This note concerns an ArsR family transcriptional regulator from Halobacteria.

Target sequence: MSTSETVTSDTSPESGWEPVRELPPSAKLVAKVLEYNGSLTQSQLAEETLLPPRTVRYALSRLEEVGVVESRFSFADARKRIYSLTIE

Starting binder, an antibody Fv with heavy (H:) and light (L:) chains, each numbered sequentially along the chain shown: VH: QVQLKQSGAELMKPGASVKISCKATGYTFTNYYMEWVKQRPGHGLEWIGEIYPRLGITNYNEKFKGKATLTADTSSNTAYMQLSSLTSEDSAVYYCAREGDSYSSSSDGDEFLFWGQGTSVTVSS VL: DIQLTQSPASLSASVGETVTITCRASGNIFGRLAWYQQKQGKSPQLLVYNALFLADGVPSRFSGSGSGTQYSLKINSLQPEDFGNYYCQHYKAPPLTFGGGTKLELK

Predicted complex (target, then binder):
Amino acid sequence: MSTSETVTSDTSPESGWEPVRELPPSAKLVAKVLEYNGSLTQSQLAEETLLPPRTVRYALSRLEEVGVVESRFSFADARKRIYSLTIE
Amino acid sequence: QVQLKQSGAELMKPGASVKISCKATGYTFTNYYMEWVKQRPGHGLEWIGEIYPRLGITNYNEKFKGKATLTADTSSNTAYMQLSSLTSEDSAVYYCAREGDSYSSSSDGDEFLFWGQGTSVTVSS
Amino acid sequence: DIQLTQSPASLSASVGETVTITCRASGNIFGRLAWYQQKQGKSPQLLVYNALFLADGVPSRFSGSGSGTQYSLKINSLQPEDFGNYYCQHYKAPPLTFGGGTKLELK
């Protein structure tokens, strides 16, 4: 039976994503692009989402506020932030 | 070299409107947000809003909606702020500032990196 | 809206002293904070961005620190050119508010 690959440890399929539901479309797009790409810088997110740079920055701020996104400073350049989802 | 040159001081009557210019040189005008800041003696700095010249997208501090209007002319590389219905509370020095560089520097570009020299607006009756 | 509270409002110090200025945010700003210096009659100038990093050309006697809601600017071994006004600013989300400022005066 190859049809049973559904994640079963979660009380709801959307439980990790629920905080994103009430956020602006820009934040949803940024979150989905991070889901697809793993981790990206702010400028890479602007390139991938085609959003204005400030729209990306404010979207990331909203996602950080609800705990869906985290950032860390890059090993290659400690002054740049790399963003990733905290949820699966 | 990045430079932001603002228009000269303005002496205005209450109820009038004024338009302050900020001419940008030394960088690609359409690639960066332009910020606007108010400074009254004894009141520090207040963020008015910002404009992305490529698309004309603006974000305003709610306190300044209806007071300030931000525009940009990409053919002259000049940002503008119009203040309407002037009162004595609008007497201040006004600055334009360009955001940082997220592509060629090691910052995310969120800070206000280059500042104009300021434009003094005095409103008297 | 995030509000920033700077302290002290004014500070007197001598050349060679070390001073610290603080900035408290009303909510988490995730290190999205800058420090500016403004000398009398001049435009503000960026000193520190992202709470921690010196802008190009800023002397190493300046340093920024902090996270969450608590941030500081430290100036080691004050020089005569360091006297003036200092402002913190956040850029987490609009409105991009400033602290009330700190006037640093020669004692």
């Amino acid at each position: 039976m190859s049809t049973s690959e559904t994640v079963t440890s979660d009380t709801s399929p959307e439980s990790g994503w629920e905080p994103v539901r009430e956020l602006p479309p820009s934040a949803k797009l940024v979150a989905k692009v991070l889901e697809y790409n793993g981790s990206l810088t702010q400028s890479q997110l602007a390139e991938e989402t085609l959003l204005p740079p400030r729209t990306v920055r404010y979207a990331l701020s909203r996602l950080e506020e609800v705990g869906v996104v985290e950032s860390r400073f890059s090993f290659a350049d400690a002054r740049k932030r790399i963003y990733s989802l905290t949820i699966e | 070299q990045v430079q932001l040159k603002q228009s000269g001081a303005e002496l205005m009557k209450p109820g009038a409107s004024v338009k302050i210019s900020c001419k940008a040189t030394g960088y690609t005008f359409t690639n960066y947000y332009m910020e606007w800041v108010k400074q009254r003696p004894g009141h520090g700095l207040e963020w008015i809003g910002e404009i992305y010249p490529r698309l004309g997208i603006t974000n305003y501090n709610e306190k300044f909606k209806g007071k300030a209007t931000l525009t940009a002319d990409t053919s002259s590389n000049t940002a503008y702020m119009q203040l309407s219905s002037l009162t004595s509370e609008d007497s201040a020095v006004y600055y334009c500032a360009r955001e940082g560089d997220s592509y060629s520097s090691s910052s995310d570009g969120d800070e206000f990196l280059f500042w104009g020299q300021g434009t003094s607006v005095t409103v008297s009756s | 809206d995030i509000q920033l509270t700077q302290s002290p409002a004014s500070l007197s110090a001598s050349v060679g002293e070390t001073v610290t200025i603080t900035c408290r945010a009303s909510g988490n700003i995730f290190g999205r904070l800058a420090w500016y210096q403004q000398k009398q009659g001049k435009s503000p100038q960026l000193l520190v961005y992202n709470a921690l990093f010196l802008a190009d050309g800023v002397p190493s006697r300046f340093s920024g620190s902090g996270s969450g809601t608590q941030y500081s600017l430290k100036i080691n071994s004050l020089q005569p050119e360091d006297f003036g006004n200092y402002y913190c600013q956040h850029y987490k989300a609009p409105p991009l508010t400033f602290g009330g400022g700190t006037k640093l005066e020669l004692k």

All structures and all judgments of binding given here were computed; none was measured.

## Round 1

The edit was L:asparagine 50 to tyrosine, in CDR-L2. L:Asn50 had made only slight contact with target Arg79 and Arg81. Once the edit was introduced, the predicted interaction between binder and target weakened. L:Tyr50 still only grazed target Arg81, while neighboring L:Phe53 lost its packing against target Ala78 and Arg79, and L:Phe30 lost a backbone hydrogen bond to target Arg81. The larger ring may have disturbed its neighbors. The working design was unchanged.

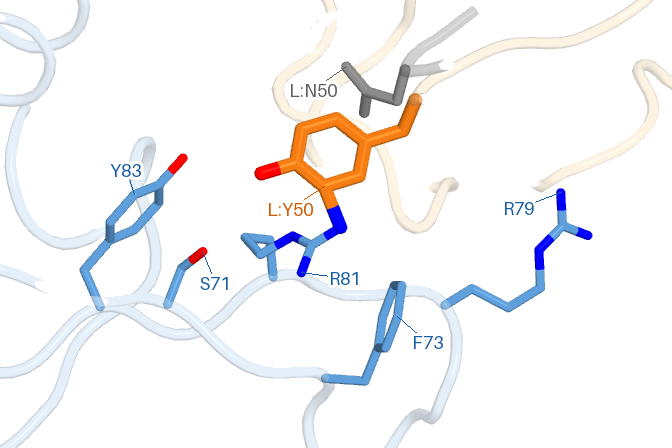
Close-up of L:asparagine 50 to tyrosine near target Phe73, Arg79 and Arg81, with the old side chain in gray, the new one in orange and the target's residues in blue. In every panel, a dashed line is a polar contact in that particular model; the discussion ignores those that don't recur across predictions.

## Round 2

Three edits came together: H:aspartate 108 to asparagine in CDR-H3, L:phenylalanine 30 to aspartate in CDR-L1, and L:tyrosine 49 to phenylalanine in the framework. H:Asp108 had formed a salt bridge with target Arg81 and a backbone hydrogen bond to target Gln42. L:Phe30 had bonded to target Arg81 through its backbone, and L:Tyr49 had lightly touched target Arg79. Taken as a set, the edits appeared to disfavor binding in the prediction. L:Phe49 now packed against target Arg79, and L:Asp30 kept the backbone bond but sat near the like-charged target Glu64. H:Asn108 only brushed target Gln42; being neutral, it could not replace the salt bridge, which may have contributed. The edits were not separated, and none was kept.

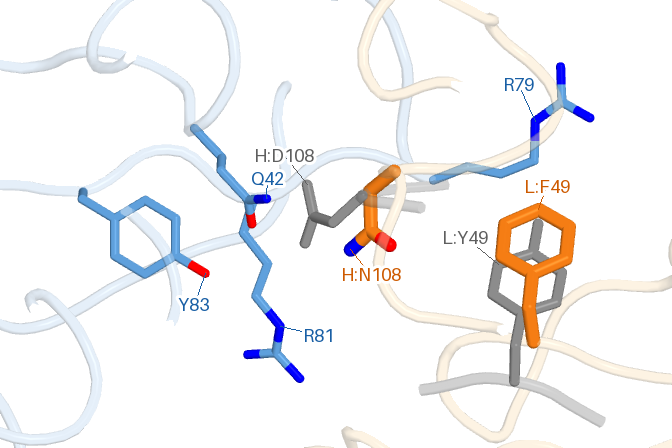
Close-up of H:aspartate 108 to asparagine and L:tyrosine 49 to phenylalanine near target Gln42, Arg79 and Arg81.

## Round 3

Again there were three edits: H:serine 105 to tryptophan and H:aspartate 108 to arginine, both in CDR-H3, and L:phenylalanine 30 to threonine in CDR-L1. H:Ser105 had only grazed target Lys80; H:Asp108 and L:Phe30 had the contacts described in round 2. For this variant, predicted affinity relative to the working design fell sharply. The model did not settle on a reliable placement, so no new contacts can be described. Reversing the charge at H:108, opposite target Arg81, may have been unfavorable, but the edits cannot be told apart. The working design stood.

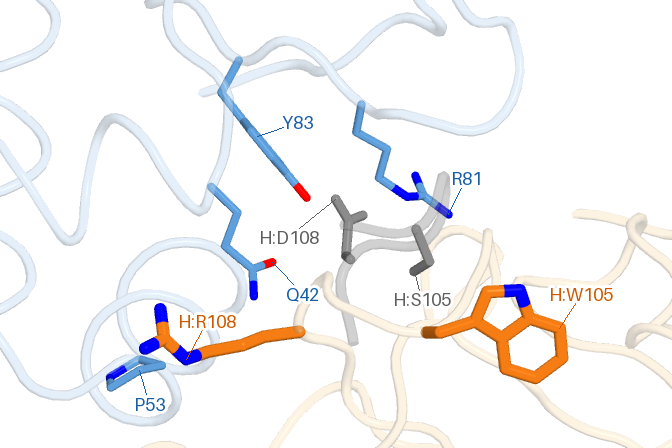
Close-up of H:aspartate 108 to arginine and H:serine 105 to tryptophan, with the variant laid onto the earlier design's pose, near target Gln42, Pro53 and Arg81.

## Round 4

The edit was L:arginine 32 to valine, in CDR-L1. L:Arg32 had formed a salt bridge with target Glu64 and a hydrogen bond to target Tyr83, though it also lay close to the like-charged target Arg81. Owing to the edit, the complex was predicted to weaken. L:Val32 packed against target Arg57 but had no polar group with which to replace the contacts to target Glu64 and Tyr83, a likely reason for the loss. L:Arg32 was retained.

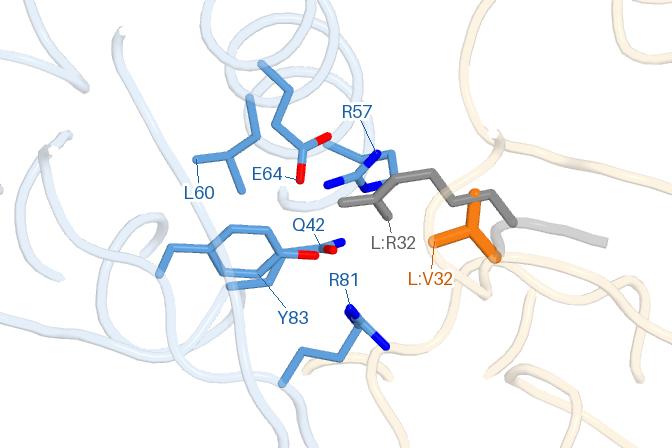
Close-up of L:arginine 32 to valine near target Arg57, Glu64, Arg81 and Tyr83.

## Round 5

The edit was L:tyrosine 49 to aspartate, at the framework position that had lightly touched target Arg79. With it, the binder was predicted to rank about alongside the working design. L:Asp49 formed a salt bridge with target Arg79, and H:Asp108 and L:Asn50 each gained a hydrogen bond to target Arg81. The contacts alone do not explain why these additions brought no predicted gain. The edit was not carried forward.

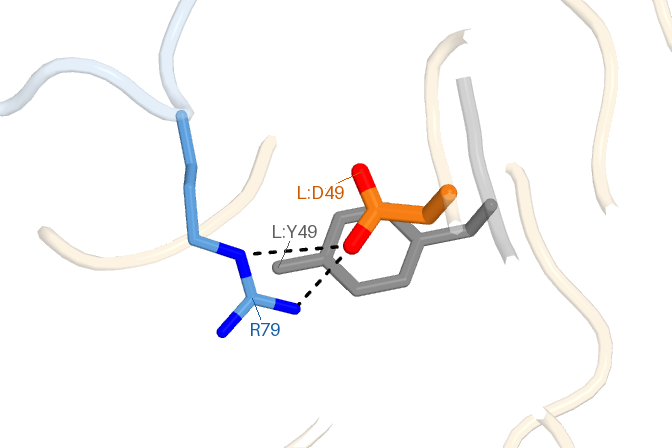
Close-up of L:tyrosine 49 to aspartate near target Arg79.

## Round 6

The edit was H:serine 106 to tyrosine, in CDR-H3. H:Ser106 had packed against target Arg79 and hydrogen-bonded to it. The variant looked, in the prediction, like neither a clearly better nor a clearly worse binder than the working design. H:Tyr106 spread slight contact over target Asp77, Ala78, Arg79 and Lys80. H:Ser104 and H:Asp108 gained contacts with target Lys80, while L:Phe53 lost its packing on target Ala78. Gains and losses may have offset one another. The serine stayed.

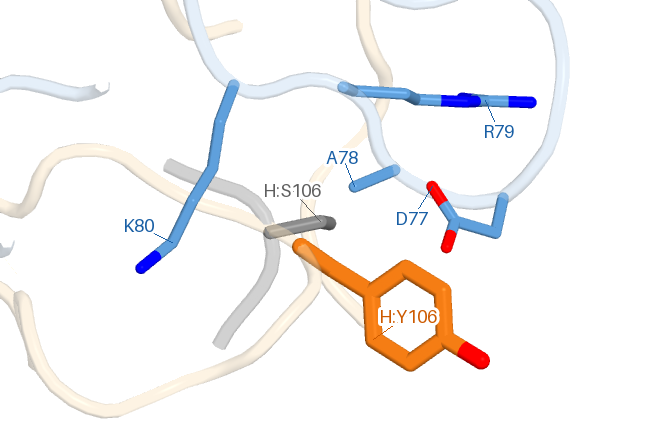
Close-up of H:serine 106 to tyrosine near target Asp77, Ala78, Arg79 and Lys80.

## Round 7

The edit was L:phenylalanine 53 to methionine, in CDR-L2. L:Phe53 had packed against target Phe73, Ala78 and Arg79. Once the edit was introduced, the predicted interaction weakened. L:Met53 held no lasting contact with the target. The likely reason is that the flexible methionine did not replace the packing of the aromatic ring. The working design kept its phenylalanine.

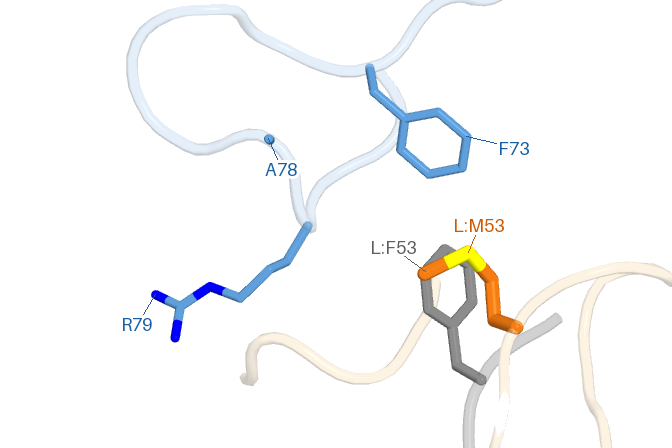
Close-up of L:phenylalanine 53 to methionine near target Phe73, Ala78 and Arg79.

## Round 8

The edit was H:aspartate 110 to tyrosine, in CDR-H3. H:Asp110 had formed salt bridges with target Arg54 and Arg57, packed against Arg57, and hydrogen-bonded to target Gln42 and, through its backbone, to Arg54. Taken on its own, the edit appeared to disfavor binding in the prediction. H:Tyr110 packed against both arginines but made no polar contact with either, and that loss may explain the result. The aspartate was kept.

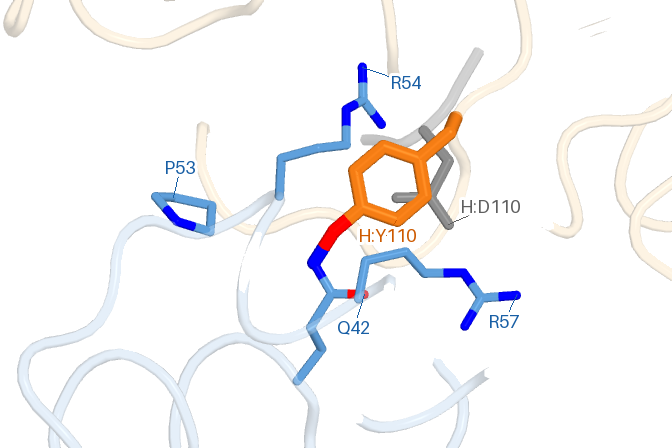
Close-up of H:aspartate 110 to tyrosine near target Gln42, Arg54 and Arg57.

## Round 9

The edit was H:tyrosine 33 to aspartate, in CDR-H1. H:Tyr33 had packed against target Arg54. For this variant, predicted affinity relative to the working design fell. H:Asp33 still packed against target Arg54 and added salt bridges with Arg54 and Arg57, while H:Glu99 exchanged its salt bridge with Arg54 for one with Arg57. Target Arg54 already had several acidic partners, so another may have added too little to repay the lost aromatic ring. The edit was dropped.

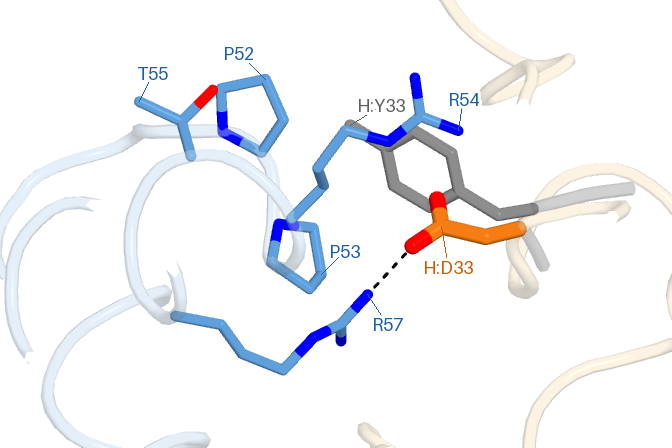
Close-up of H:tyrosine 33 to aspartate near target Pro53, Arg54 and Arg57.

## Round 10

The edit was H:asparagine 59 to tryptophan, in CDR-H2. H:Asn59 had only grazed target Tyr58. With the edit in place, the complex was predicted to stay about as strong as before. H:Trp59 packed against target Tyr58, and H:Tyr33 gained a hydrogen bond to the backbone of target Arg54. Why this extra contact brought no predicted benefit is not evident from the model. The asparagine remained.

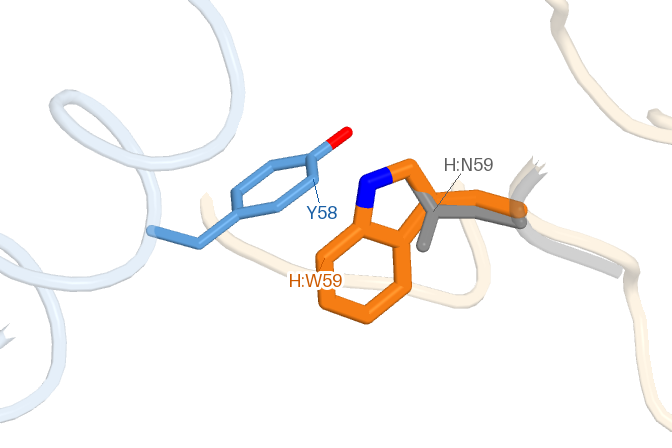
Close-up of H:asparagine 59 to tryptophan near target Tyr58.

## Round 11

The edit was L:arginine 32 to tyrosine, at the CDR-L1 position tested in round 4. L:Arg32 still had its salt bridge with target Glu64, its hydrogen bond to target Tyr83 and its uneasy closeness to target Arg81. With the edit, the binder was predicted to rank above the working design. L:Tyr32 hydrogen-bonded to target Arg57, Glu64 and Tyr83 and packed against Arg57, Glu64 and Arg81. A likely reason is that tyrosine offered both polarity and an aromatic surface without a positive charge beside Arg81. The edit was carried forward.

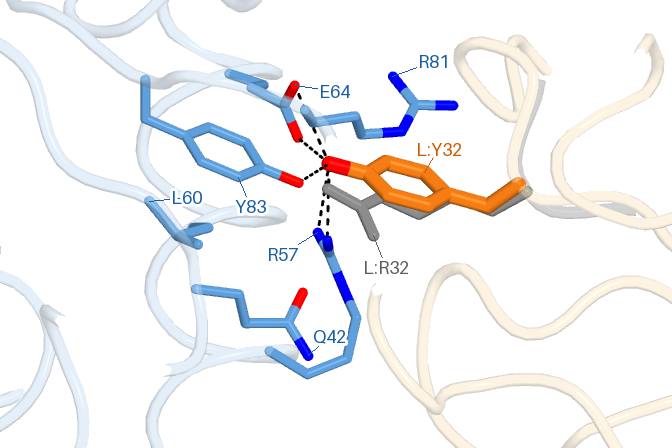
Close-up of L:arginine 32 to tyrosine near target Arg57, Glu64, Arg81 and Tyr83.

## Round 12

Three CDR-H3 edits came together: H:serine 105 to aspartate, H:serine 107 to glycine and H:aspartate 110 to serine. The two serines had made only slight contact with the loop at target Asp77 to Lys80. H:Asp110 had a salt bridge with target Arg54, packing on Arg57 and a hydrogen bond to Gln42. The combined variant looked, in the prediction, like neither a clearly better nor a clearly worse binder than the working design. H:Asp105 grazed target Ser43, and H:Gly107 had no steady contact. H:Ser110 hydrogen-bonded to both Arg54 and Arg57, which may have partly made up for the lost charge. Backbone bonds from H:Ser102 and H:Ser104 to target Lys80 disappeared. The edits were not adopted.

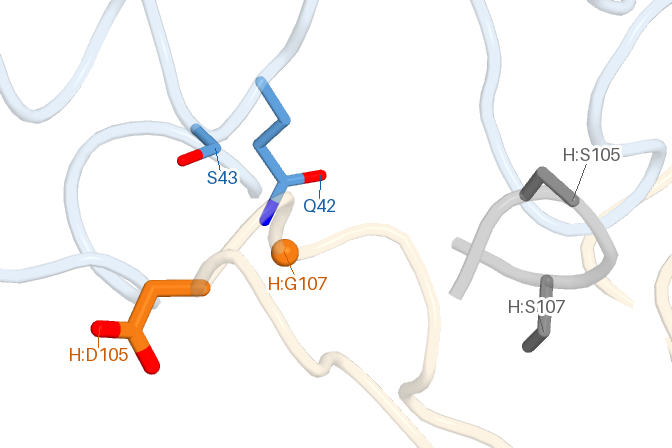
Close-up of H:serine 105 to aspartate and H:serine 107 to glycine, with the old binder laid onto the new pose, near target Gln42 and Ser43.

## Round 13

The edit was L:tyrosine 32 to aspartate, replacing the residue whose hydrogen bonds and packing joined target Arg57, Glu64, Arg81 and Tyr83. Once it was introduced, the predicted interaction weakened greatly. L:Asp32 formed salt bridges with target Arg57 and Arg81, but it also placed a negative charge near target Glu64. That repulsion, together with the lost aromatic ring, may have outweighed the new pairs. The tyrosine was retained.

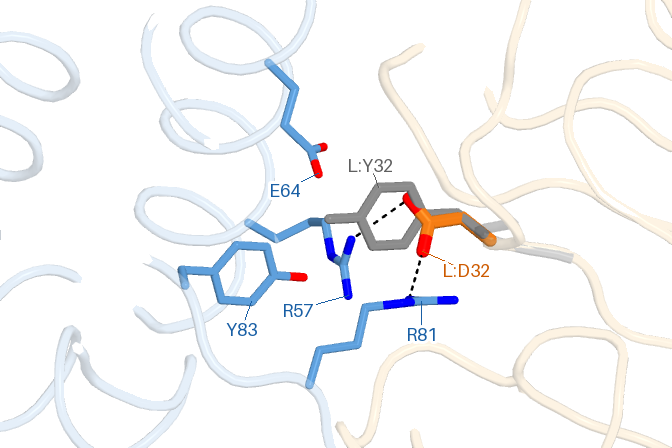
Close-up of L:tyrosine 32 to aspartate near target Arg57, Glu64, Arg81 and Tyr83.

## Round 14

The edit was H:glutamate 111 to aspartate, in CDR-H3. H:Glu111 had no steady contact with the target. Taken on its own, the edit appeared to favor binding in the prediction. H:Asp111 formed a salt bridge with target Arg79. Elsewhere in the loop, H:Tyr103 gained a backbone bond to target Asp77 and H:Ser104 a side-chain bond to Lys80, while some earlier backbone bonds were lost. The shorter acid, with the same charge, may simply have suited this spot better. The edit joined the working design.

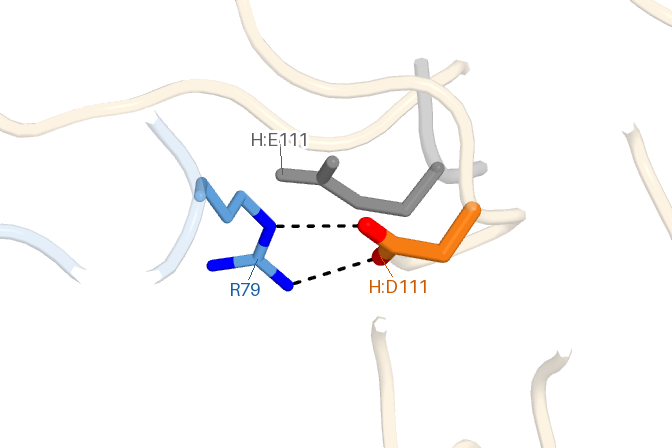
Close-up of H:glutamate 111 to aspartate near target Arg79.

## Round 15

The edit was H:tyrosine 103 to phenylalanine, in CDR-H3. H:Tyr103 had met target Asp77 through a backbone hydrogen bond. For this variant, predicted affinity stayed about level with the working design. H:Phe103 kept the same backbone bond, which does not depend on the hydroxyl group that was removed. The tyrosine stayed.

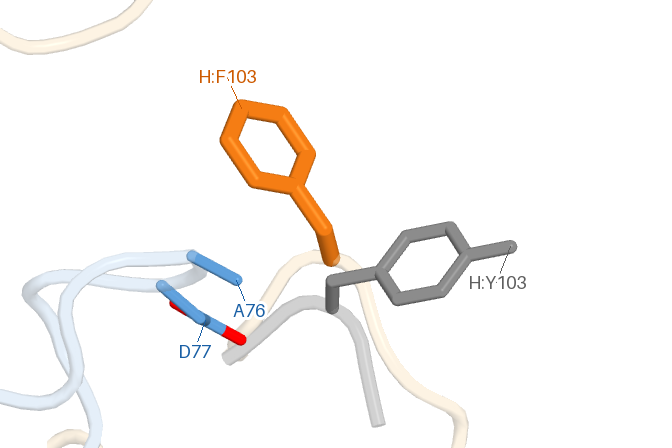
Close-up of H:tyrosine 103 to phenylalanine near target Ala76 and Asp77.

## Round 16

Three edits came together: H:serine 102 to aspartate and H:serine 104 to aspartate in CDR-H3, and L:phenylalanine 30 to asparagine in CDR-L1. H:Ser102 had lightly touched target Asp77, Arg79 and Lys80, and H:Ser104 had hydrogen-bonded to Lys80. L:Phe30 had packed against target Glu64 and Glu65 and bonded to Arg81 through its backbone. Owing to the set, the complex was predicted to weaken greatly. H:Asp102 moved to target Ser43, H:Asp104 had no steady contact, and L:Asn30 kept only the backbone bond. The lost phenylalanine packing may have contributed, but no edit was isolated. None was kept.

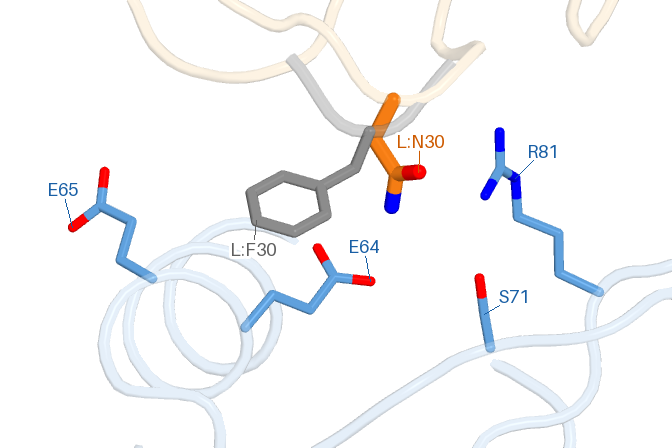
Close-up of L:phenylalanine 30 to asparagine near target Glu64, Glu65 and Arg81.

## Round 17

Three edits came together: H:asparagine 59 to aspartate in CDR-H2, L:glycine 31 to lysine in CDR-L1 and L:alanine 93 to leucine in CDR-L3. H:Asn59 had grazed target Arg54 and Tyr58, L:Gly31 had bonded to Arg81 through its backbone, and L:Ala93 had grazed Tyr58 and Ser61. With these edits, the binder was predicted to rank above the working design. L:Leu93 packed against target Tyr58, Ser61 and Arg62, and L:Lys31 packed against Phe73 while keeping its backbone bond. H:Asp59 still only grazed Tyr58. The larger light-chain side chains plausibly helped, though the edits were not separated. All three were carried forward.

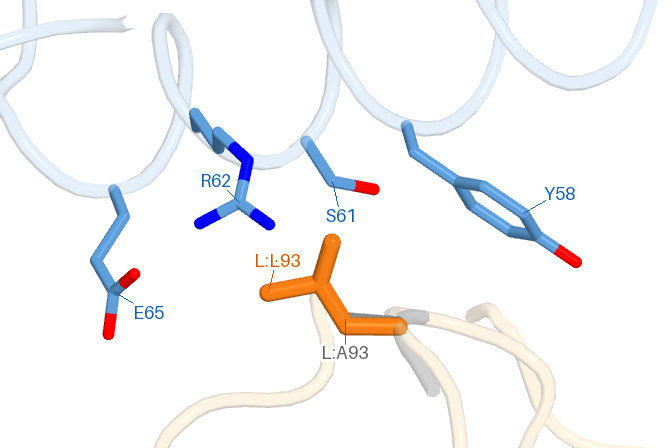
Close-up of L:alanine 93 to leucine near target Tyr58, Ser61, Arg62 and Glu65.

## Round 18

The edit was H:aspartate 108 to glutamate, in CDR-H3. In the working design, H:Asp108 hydrogen-bonded to the side chain and backbone of target Ser43 and packed against Ser43 and Lys80. The variant looked, in the prediction, like neither a clearly better nor a clearly worse binder than the working design. H:Glu108 kept those contacts and added target Thr41 and Gln42, while L:Tyr32 lost its hydrogen bond to Arg57. With the charge unchanged, the two acids may be nearly interchangeable here. The aspartate stayed.

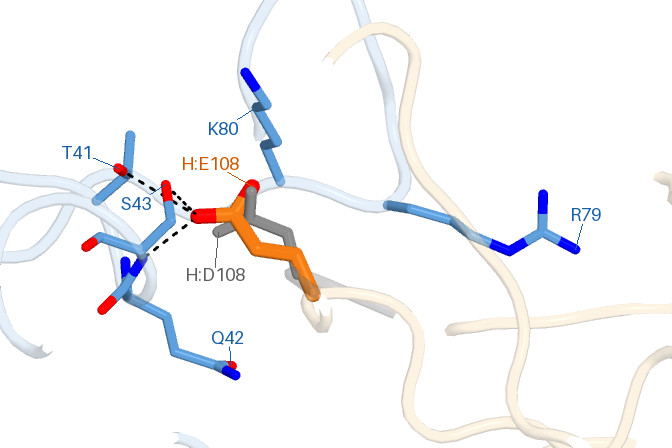
Close-up of H:aspartate 108 to glutamate near target Thr41, Gln42, Ser43 and Lys80.

## Final design

The best design overall was the one formed in round 17. It carried L:Tyr32, H:Asp111, H:Asp59, L:Lys31 and L:Leu93, and was predicted to bind far better than the starting binder.

Final binder: VH: QVQLKQSGAELMKPGASVKISCKATGYTFTNYYMEWVKQRPGHGLEWIGEIYPRLGITDYNEKFKGKATLTADTSSNTAYMQLSSLTSEDSAVYYCAREGDSYSSSSDGDDFLFWGQGTSVTVSS VL: DIQLTQSPASLSASVGETVTITCRASGNIFKYLAWYQQKQGKSPQLLVYNALFLADGVPSRFSGSGSGTQYSLKINSLQPEDFGNYYCQHYKLPPLTFGGGTKLELK

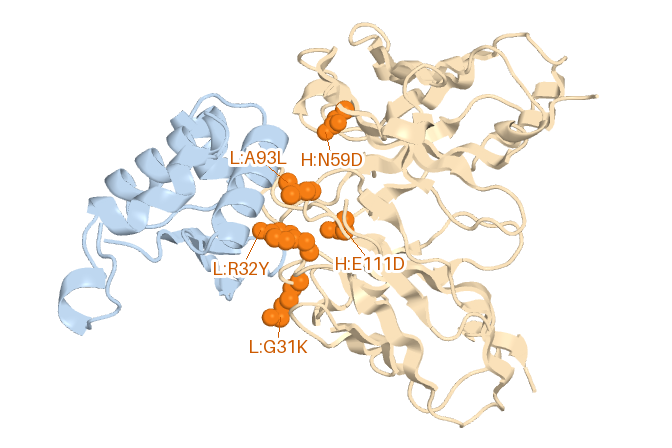
The whole final complex, with the target in pale blue, the binder in pale orange and the side chains that differ from the start shown as orange spheres.

## What this target wants from a binder

The predictions favored a heavy chain that brings acids to the target's arginines. In the final model, H:Glu35, H:Glu50, H:Glu99 and H:Asp110 all paired with target Arg54, and H:Asp110 also reached Arg57. The three glutamates were never varied, so their importance is inferred from contacts alone. At H:110, tyrosine was unfavorable, while serine was tolerated within a set of edits; polar contact there seems more important than a full charge. At H:111, aspartate was favored over glutamate and paired with target Arg79. At H:108, either acid served, whereas asparagine and arginine appeared only in sets that fared worse.

The light chain called for aromatic and well-packed side chains. Tyrosine was the best of the four residues tried at L:32, where it combined polar contacts with packing. Phenylalanine was favored over methionine at L:53, against target Phe73 and Ala78. L:Phe30 is probably worth keeping, although its replacements were tested only alongside other edits. Leucine at L:93 and lysine at L:31 came with a predicted gain, but their separate shares are unknown. Asparagine suited L:50 better than tyrosine did.

Acids were not welcome everywhere. Aspartate was unfavorable at L:32, near target Glu64, and at H:33, where tyrosine was preferred, even though both formed new salt bridges. More contact was no guarantee either: tryptophan at H:59, tyrosine at H:106 and aspartate at L:49 brought no clear change. The predictions therefore favor keeping the acids that already face the arginines, preserving the light chain's aromatic packing, and keeping negative charge away from target Glu64.